Engineer: The target is acyl-CoA thioesterase YbgC from Haemophilus influenzae.

Target sequence: MLDNGFSFPVRVYYEDTDAGGVVYHARYLHFFERARTEYLRTLNFTQQTLLEEQQLAFVVKTLAIDYCVAAKLDDLLMVETEVSEVKGATILFEQRLMRNTLMLSKATVKVACVDLGKMKPVAFPKEVKAAFHHLK

Starting nanobody, numbered sequentially: QLQLVETGGGLVKPGGSLRLSCVVSGFNFILRFMAWVRQAPGKELEWVSSINALFGVIYYEDSVKGRFTISTDNAKNTLYLQMSSLKPEDTAVYYCARNFSDDGRTDYWGQGTQVTVSS

Predicted structure:
Amino acid sequence: MLDNGFSFPVRVYYEDTDAGGVVYHARYLHFFERARTEYLRTLNFTQQTLLEEQQLAFVVKTLAIDYCVAAKLDDLLMVETEVSEVKGATILFEQRLMRNTLMLSKATVKVACVDLGKMKPVAFPKEVKAAFHHLK
Amino acid sequence: QLQLVETGGGLVKPGGSLRLSCVVSGFNFILRFMAWVRQAPGKELEWVSSINALFGVIYYEDSVKGRFTISTDNAKNTLYLQMSSLKPEDTAVYYCARNFSDDGRTDYWGQGTQVTVSS
Repeated sequence: MLDNGFSFPVRVYYEDTDAGGVVYHARYLHFFERARTEYLRTLNFTQQTLLEEQQLAFVVKTLAIDYCVAAKLDDLLMVETEVSEVKGATILFEQRLMRNTLMLSKATVKVACVDLGKMKPVAFPKEVKAAFHHLK
Repeated sequence: QLQLVETGGGLVKPGGSLRLSCVVSGFNFILRFMAWVRQAPGKELEWVSSINALFGVIYYEDSVKGRFTISTDNAKNTLYLQMSSLKPEDTAVYYCARNFSDDGRTDYWGQGTQVTVSS
């Protein structure tokens, strides 16, 4: 049984912070999204290819996020991403933003596969589901 | 079937060197944030060093910087800790861990290997 999970580094830049060097709450969502995107890339999926060839997009259906410790300018953070659930039309991600050993934030993110022509949820492509079959 | 197996511990005099190995099976460790942690007798677990091999991210605890080097051999699924200039305060059981976190979220551990630094 193959295990799942992916760790992705994020550096906090000026553009992510307020005048006091503290990261805007909305930027945490960007860090989590970038990590999910890169996780898919390690599985040989790009969102641009899915869009262009199949008119599919992966969209956030629900999001729950806890802000525990503030991220700050010039932090080098790690986003830890795991998949906890795979269904026909949705995938559930569990994500944590870490400064070394300290958790700064955690999120549970439900992602749906959407056919952009119909603007309706559809099943993930078989090759996508097969890739996640190797994850737990 | 997920396993982390540490070896390479032993008894060494102050100023000496040891290389610890952690052989990983059951997952692709280069995609994960891997760590060495240690526990001295009667003490709490102490994080030592971490590595994400894919992106080349490496951290060291302040007291080991310049003395310890974390590395990987990805073909052999092995994580290393090269320890030099060893001190009595480095005496501990050393563990290989995945996703070590101060809040206890560390999701997998090895059995540990004993390092003893004494004259």

Analyst: All structures and binding effects here are computed, not measured, and may be mistaken.

Engineer: Binder G26, in CDR1, grazes target D3. Does G26N improve binding, or is it a liability?

Analyst: It's a predicted liability, so the starting design remains the baseline. The mutant cannot be placed reliably on the target, which leaves the cause unclear.

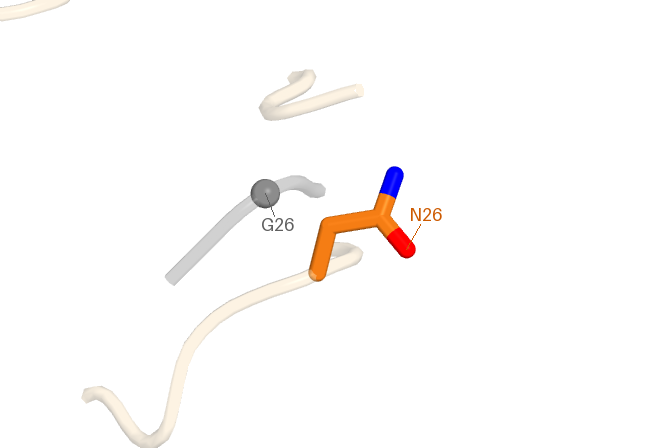
G26N, with old side chain gray and new orange; target residues, otherwise blue, are too distant to appear. These views use one predicted model apiece and draw its polar contacts as dashes; the text goes by what most predictions agree on, which may be fewer bonds.

Engineer: Binder F33 rests against target M78 and N100, and its backbone hydrogen-bonds to target S7. How would F33L fare?

Analyst: Likely better, so it becomes the baseline. Leucine keeps the S7 bond and M78 contact but leaves N100, while binder Y59 also reaches M78. A smaller hydrophobic side chain may fit better around that methionine.

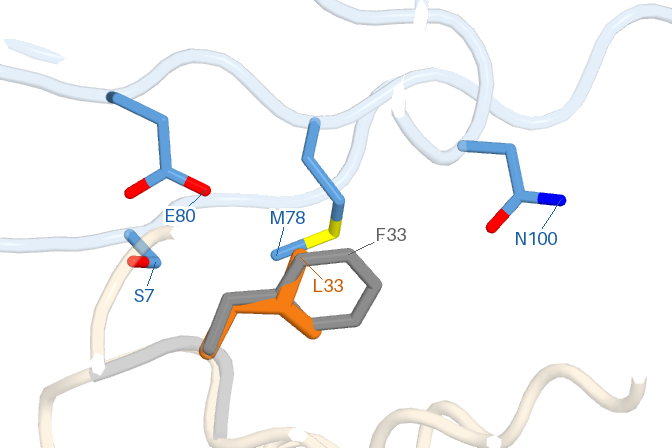
F33L with target S7, M78, E80 and N100.

Engineer: Binder D102, in CDR3, lies against target T101, hydrogen-bonding through both backbone and side chain. Characterise the outcome of D102E.

Analyst: Essentially unchanged predicted binding, so D102 stays. The longer acid preserves those contacts, and a new salt bridge from binder D103 to target R96 brings no evident benefit.

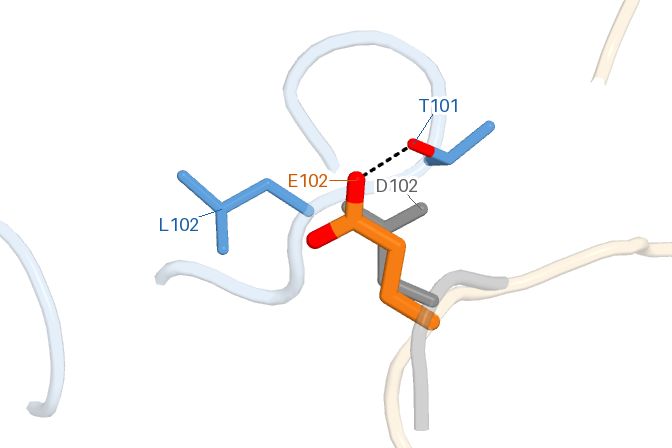
D102E with target T101 and L102.

Engineer: Binder N52, in CDR2, touches target M78. True or false: N52I would boost affinity.

Analyst: False; predicted affinity goes down. Isoleucine adds contact with target S7, but binder R32 loses its salt bridge to target D3, and binder Y59 its hydrogen bond to target L76. A branched hydrophobic residue here may displace polar contacts elsewhere.

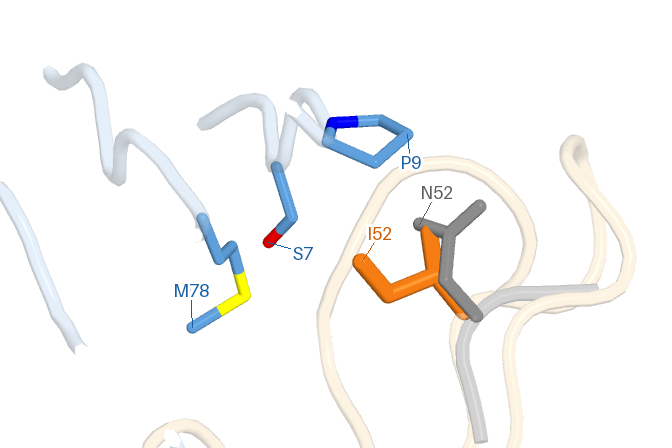
N52I with target S7, P9 and M78.

Engineer: Binder N52 and D102 meet target M78 and T101, respectively, and binder R105 sits near the similarly charged target R96. Would you keep N52R/D102Y/R105Q or drop it?

Analyst: Drop it; predicted binding suffers greatly. No dependable binding arrangement emerges, and no single replacement can be blamed.

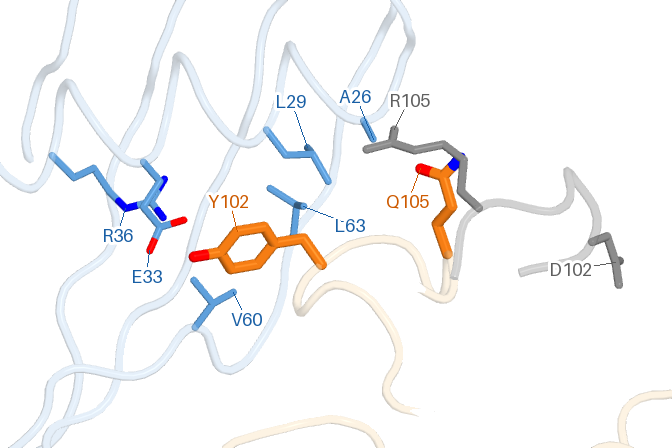
D102Y/R105Q, with the old binder overlaid on the new pose, near target A26, L29, E33, R36, V60 and L63.

Engineer: Binder F100 leans on target T101. Does F100H help binding, or is it a liability?

Analyst: It's a liability in the predictions. Histidine only brushes T101, and binder R32 loses its salt bridge to target E82. The more polar ring may pack less well against the threonine.

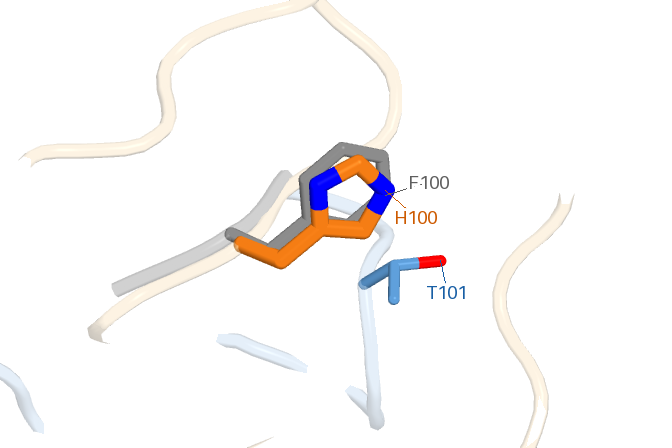
F100H with target T101.

Engineer: Binder F55, in CDR2, covers target F6, F8 and P9. Were the binder to carry F55Y, how would it fare?

Analyst: Likely better than the baseline, and it carries forward alongside F33L. Tyrosine covers the same residues, so the contacts don't explain the gain. Its hydroxyl might suit a partly exposed edge of this hydrophobic patch.

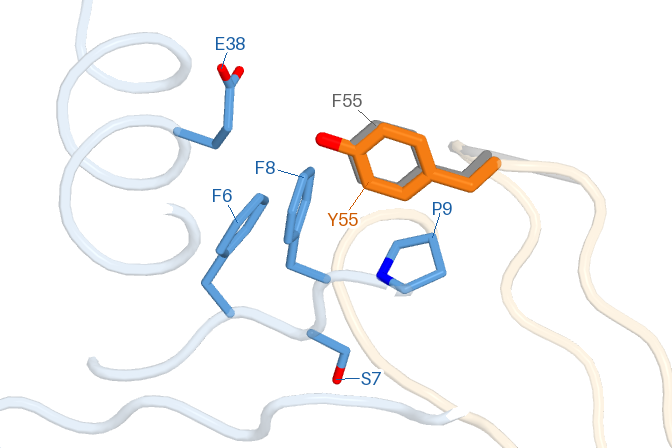
F55Y with target F6, S7, F8, P9 and E38.

Engineer: Binder N99 skims target S7, E80, E82 and R96; binder D102 bonds to target T101, and binder R105 presses against target R96. Characterise N99G/D102K/R105S.

Analyst: Predicted binding is about unchanged, so the baseline stands. Glycine has no stable contact, lysine keeps only the backbone bond, and serine hardly reaches R96. Binder R32 and N52 gain hydrogen bonds, while binder R98 loses its salt bridge to target D3. Reduced repulsion and new bonds may offset the losses.

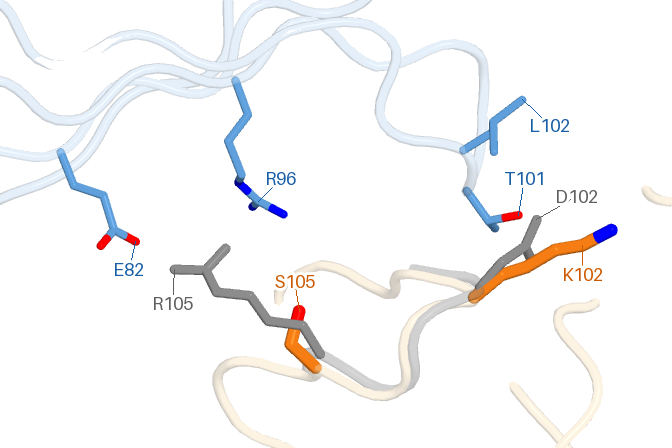
D102K/R105S with target E82, R96, T101 and L102.

Engineer: In this baseline, binder F100 only grazes target T101. True or false: F100L would boost affinity.

Analyst: False; predicted affinity stays level, and F100 remains. Leucine settles against T101, suggesting that a nonpolar side chain suffices. The bridge from binder R32 to target E82 disappears, as with histidine, so that loss alone is unlikely to explain histidine's penalty.

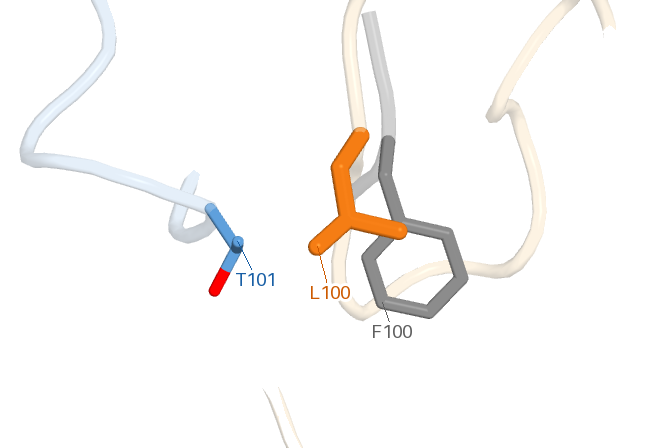
F100L with target T101.

Engineer: Binder D107 lies near another acid, target E82. Would you keep D107Y or drop it?

Analyst: Drop it; predicted binding suffers slightly. Tyrosine removes the acid pairing but scarcely contacts target E82 and R96. Binder R32 and R98 now sit near target K136, possibly trading one repulsion for another.

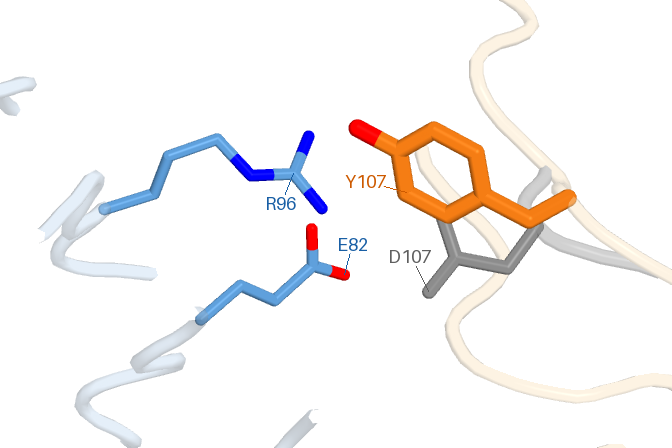
D107Y with target E82 and R96.

Engineer: Binder N99 still skims the target's strands, with binder R105 beside target R96 and binder D107 near target E82. Does N99G/R105S/D107Y improve binding, or is it a liability?

Analyst: It slightly improves predicted binding and becomes the baseline. Serine hydrogen-bonds to R96, while glycine and tyrosine make no lasting contact. Binder N52 exchanges its contact with target M78 for a bond to target S7's backbone. Removing both like-charge pairings may help, but the credit belongs to the combination.

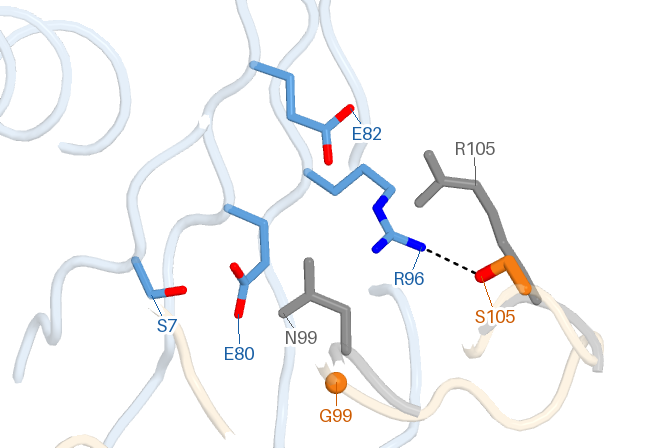
R105S/N99G with target S7, E80, E82 and R96.

Engineer: Binder D102 still holds target T101 through backbone and side chain. How would D102Y alone fare?

Analyst: Likely on par with the baseline, so it isn't adopted. Tyrosine loses the side-chain hydrogen bond but keeps the packing and backbone bond, suggesting that the backbone matters more here.

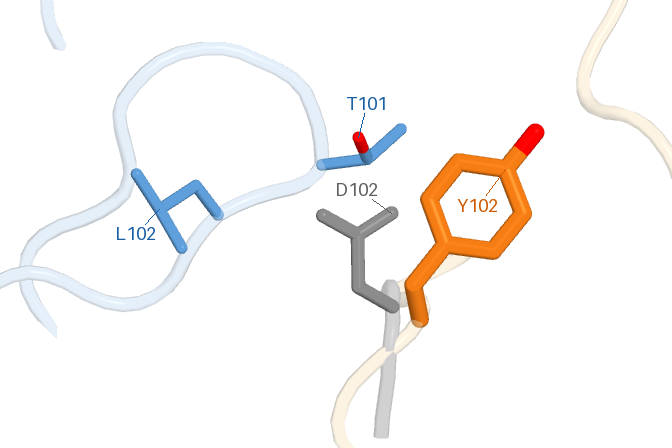
D102Y with target T101 and L102.

Engineer: Binder I30 has no consistent partner, while binder N52 and D102 bond to target S7 and T101, respectively. Characterise I30R/N52L/D102H.

Analyst: Slightly impaired predicted binding, so the baseline holds. Arginine finds no steady partner, histidine keeps the T101 hydrogen bonds, and leucine trades the S7 bond for packing against target S7, P9 and M78. Binder Y59 loses its bond to target L76. That echoes N52I, though this mutant doesn't isolate position 52.

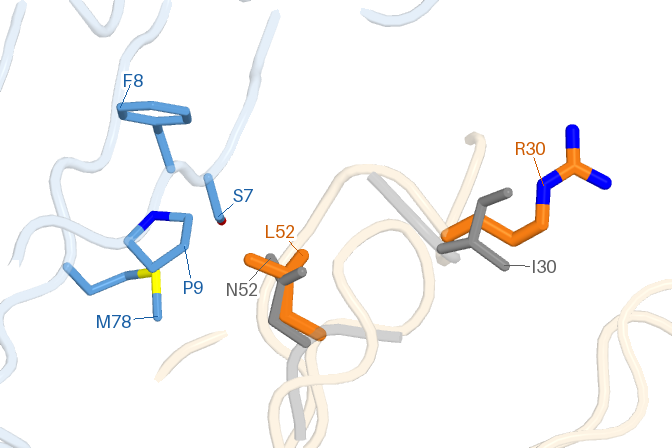
N52L/I30R with target S7, F8, P9 and M78.

Engineer: Binder S105 hydrogen-bonds to target R96. True or false: S105D would boost affinity.

Analyst: False; computed affinity stays level, so serine remains. Aspartate forms a salt bridge with R96, but the cost of stripping water from the charges may cancel the attraction.

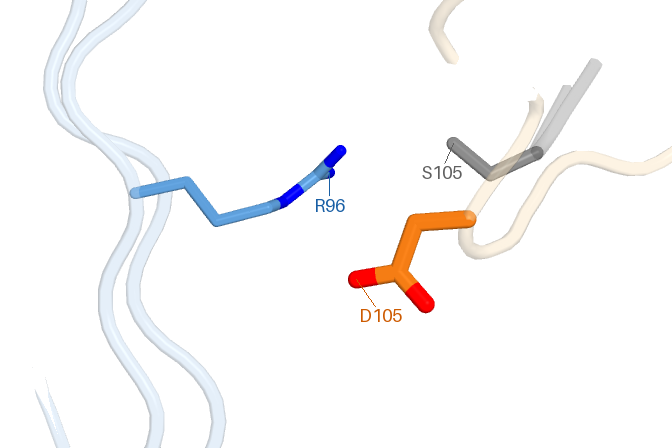
S105D with target R96.

Engineer: Binder R98 lies against target D3 in a salt bridge. Would you keep R98Y or drop it?

Analyst: Drop it; modelled binding suffers. Tyrosine touches and hydrogen-bonds to D3 but cannot pair charges. Binder F100 leaves target T101 and binder D102 loses its bonds there, so arginine may help position CDR3.

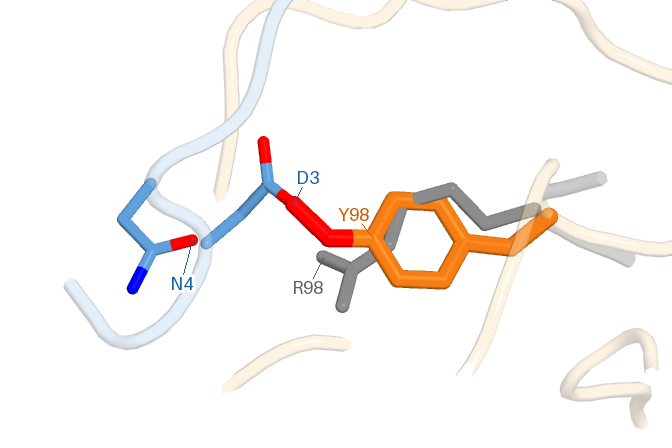
R98Y with target D3 and N4.

Engineer: Which design comes out best overall?

Analyst: The one carrying F33L/F55Y/N99G/R105S/D107Y. It is predicted to bind far better than the start, with moderate confidence in its interface.

Final sequence: QLQLVETGGGLVKPGGSLRLSCVVSGFNFILRLMAWVRQAPGKELEWVSSINALYGVIYYEDSVKGRFTISTDNAKNTLYLQMSSLKPEDTAVYYCARGFSDDGSTYYWGQGTQVTVSS

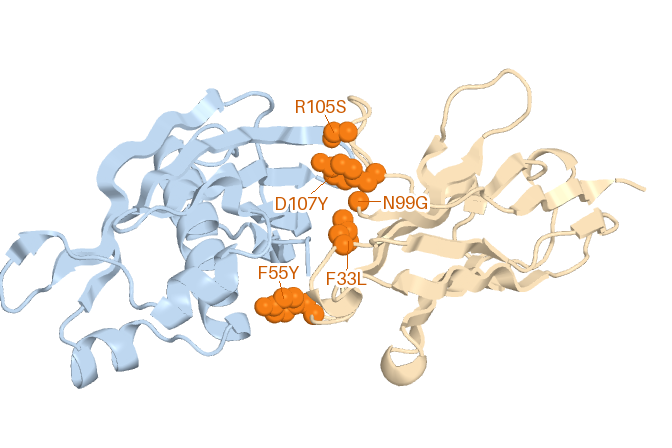
The final complex, with target pale blue, binder pale orange and side chains differing from the start as orange spheres.

Engineer: What does this target want from a binder?

Analyst: The predictions favor packing on its strands: binder leucine 33 against target M78, and binder tyrosine 55 over target F6, F8 and P9, supported by binder V57 and Y59. The backbones of binder L31 and L33 hydrogen-bond to target S7, as does the small, polar binder N52.

They also favor binder arginines at 32 and 98 facing target D3, with R32 reaching target E82 too. Against target T101, binder position 100 suits phenylalanine or leucine, while 102 supplies a backbone bond and tolerates varied side chains. Opposite target R96, serine and aspartate serve about equally at binder 105.

They argue against asparagine at binder 26, histidine at 100, tyrosine at 98, D107Y without its accompanying replacements, and probably bulkier residues at 52.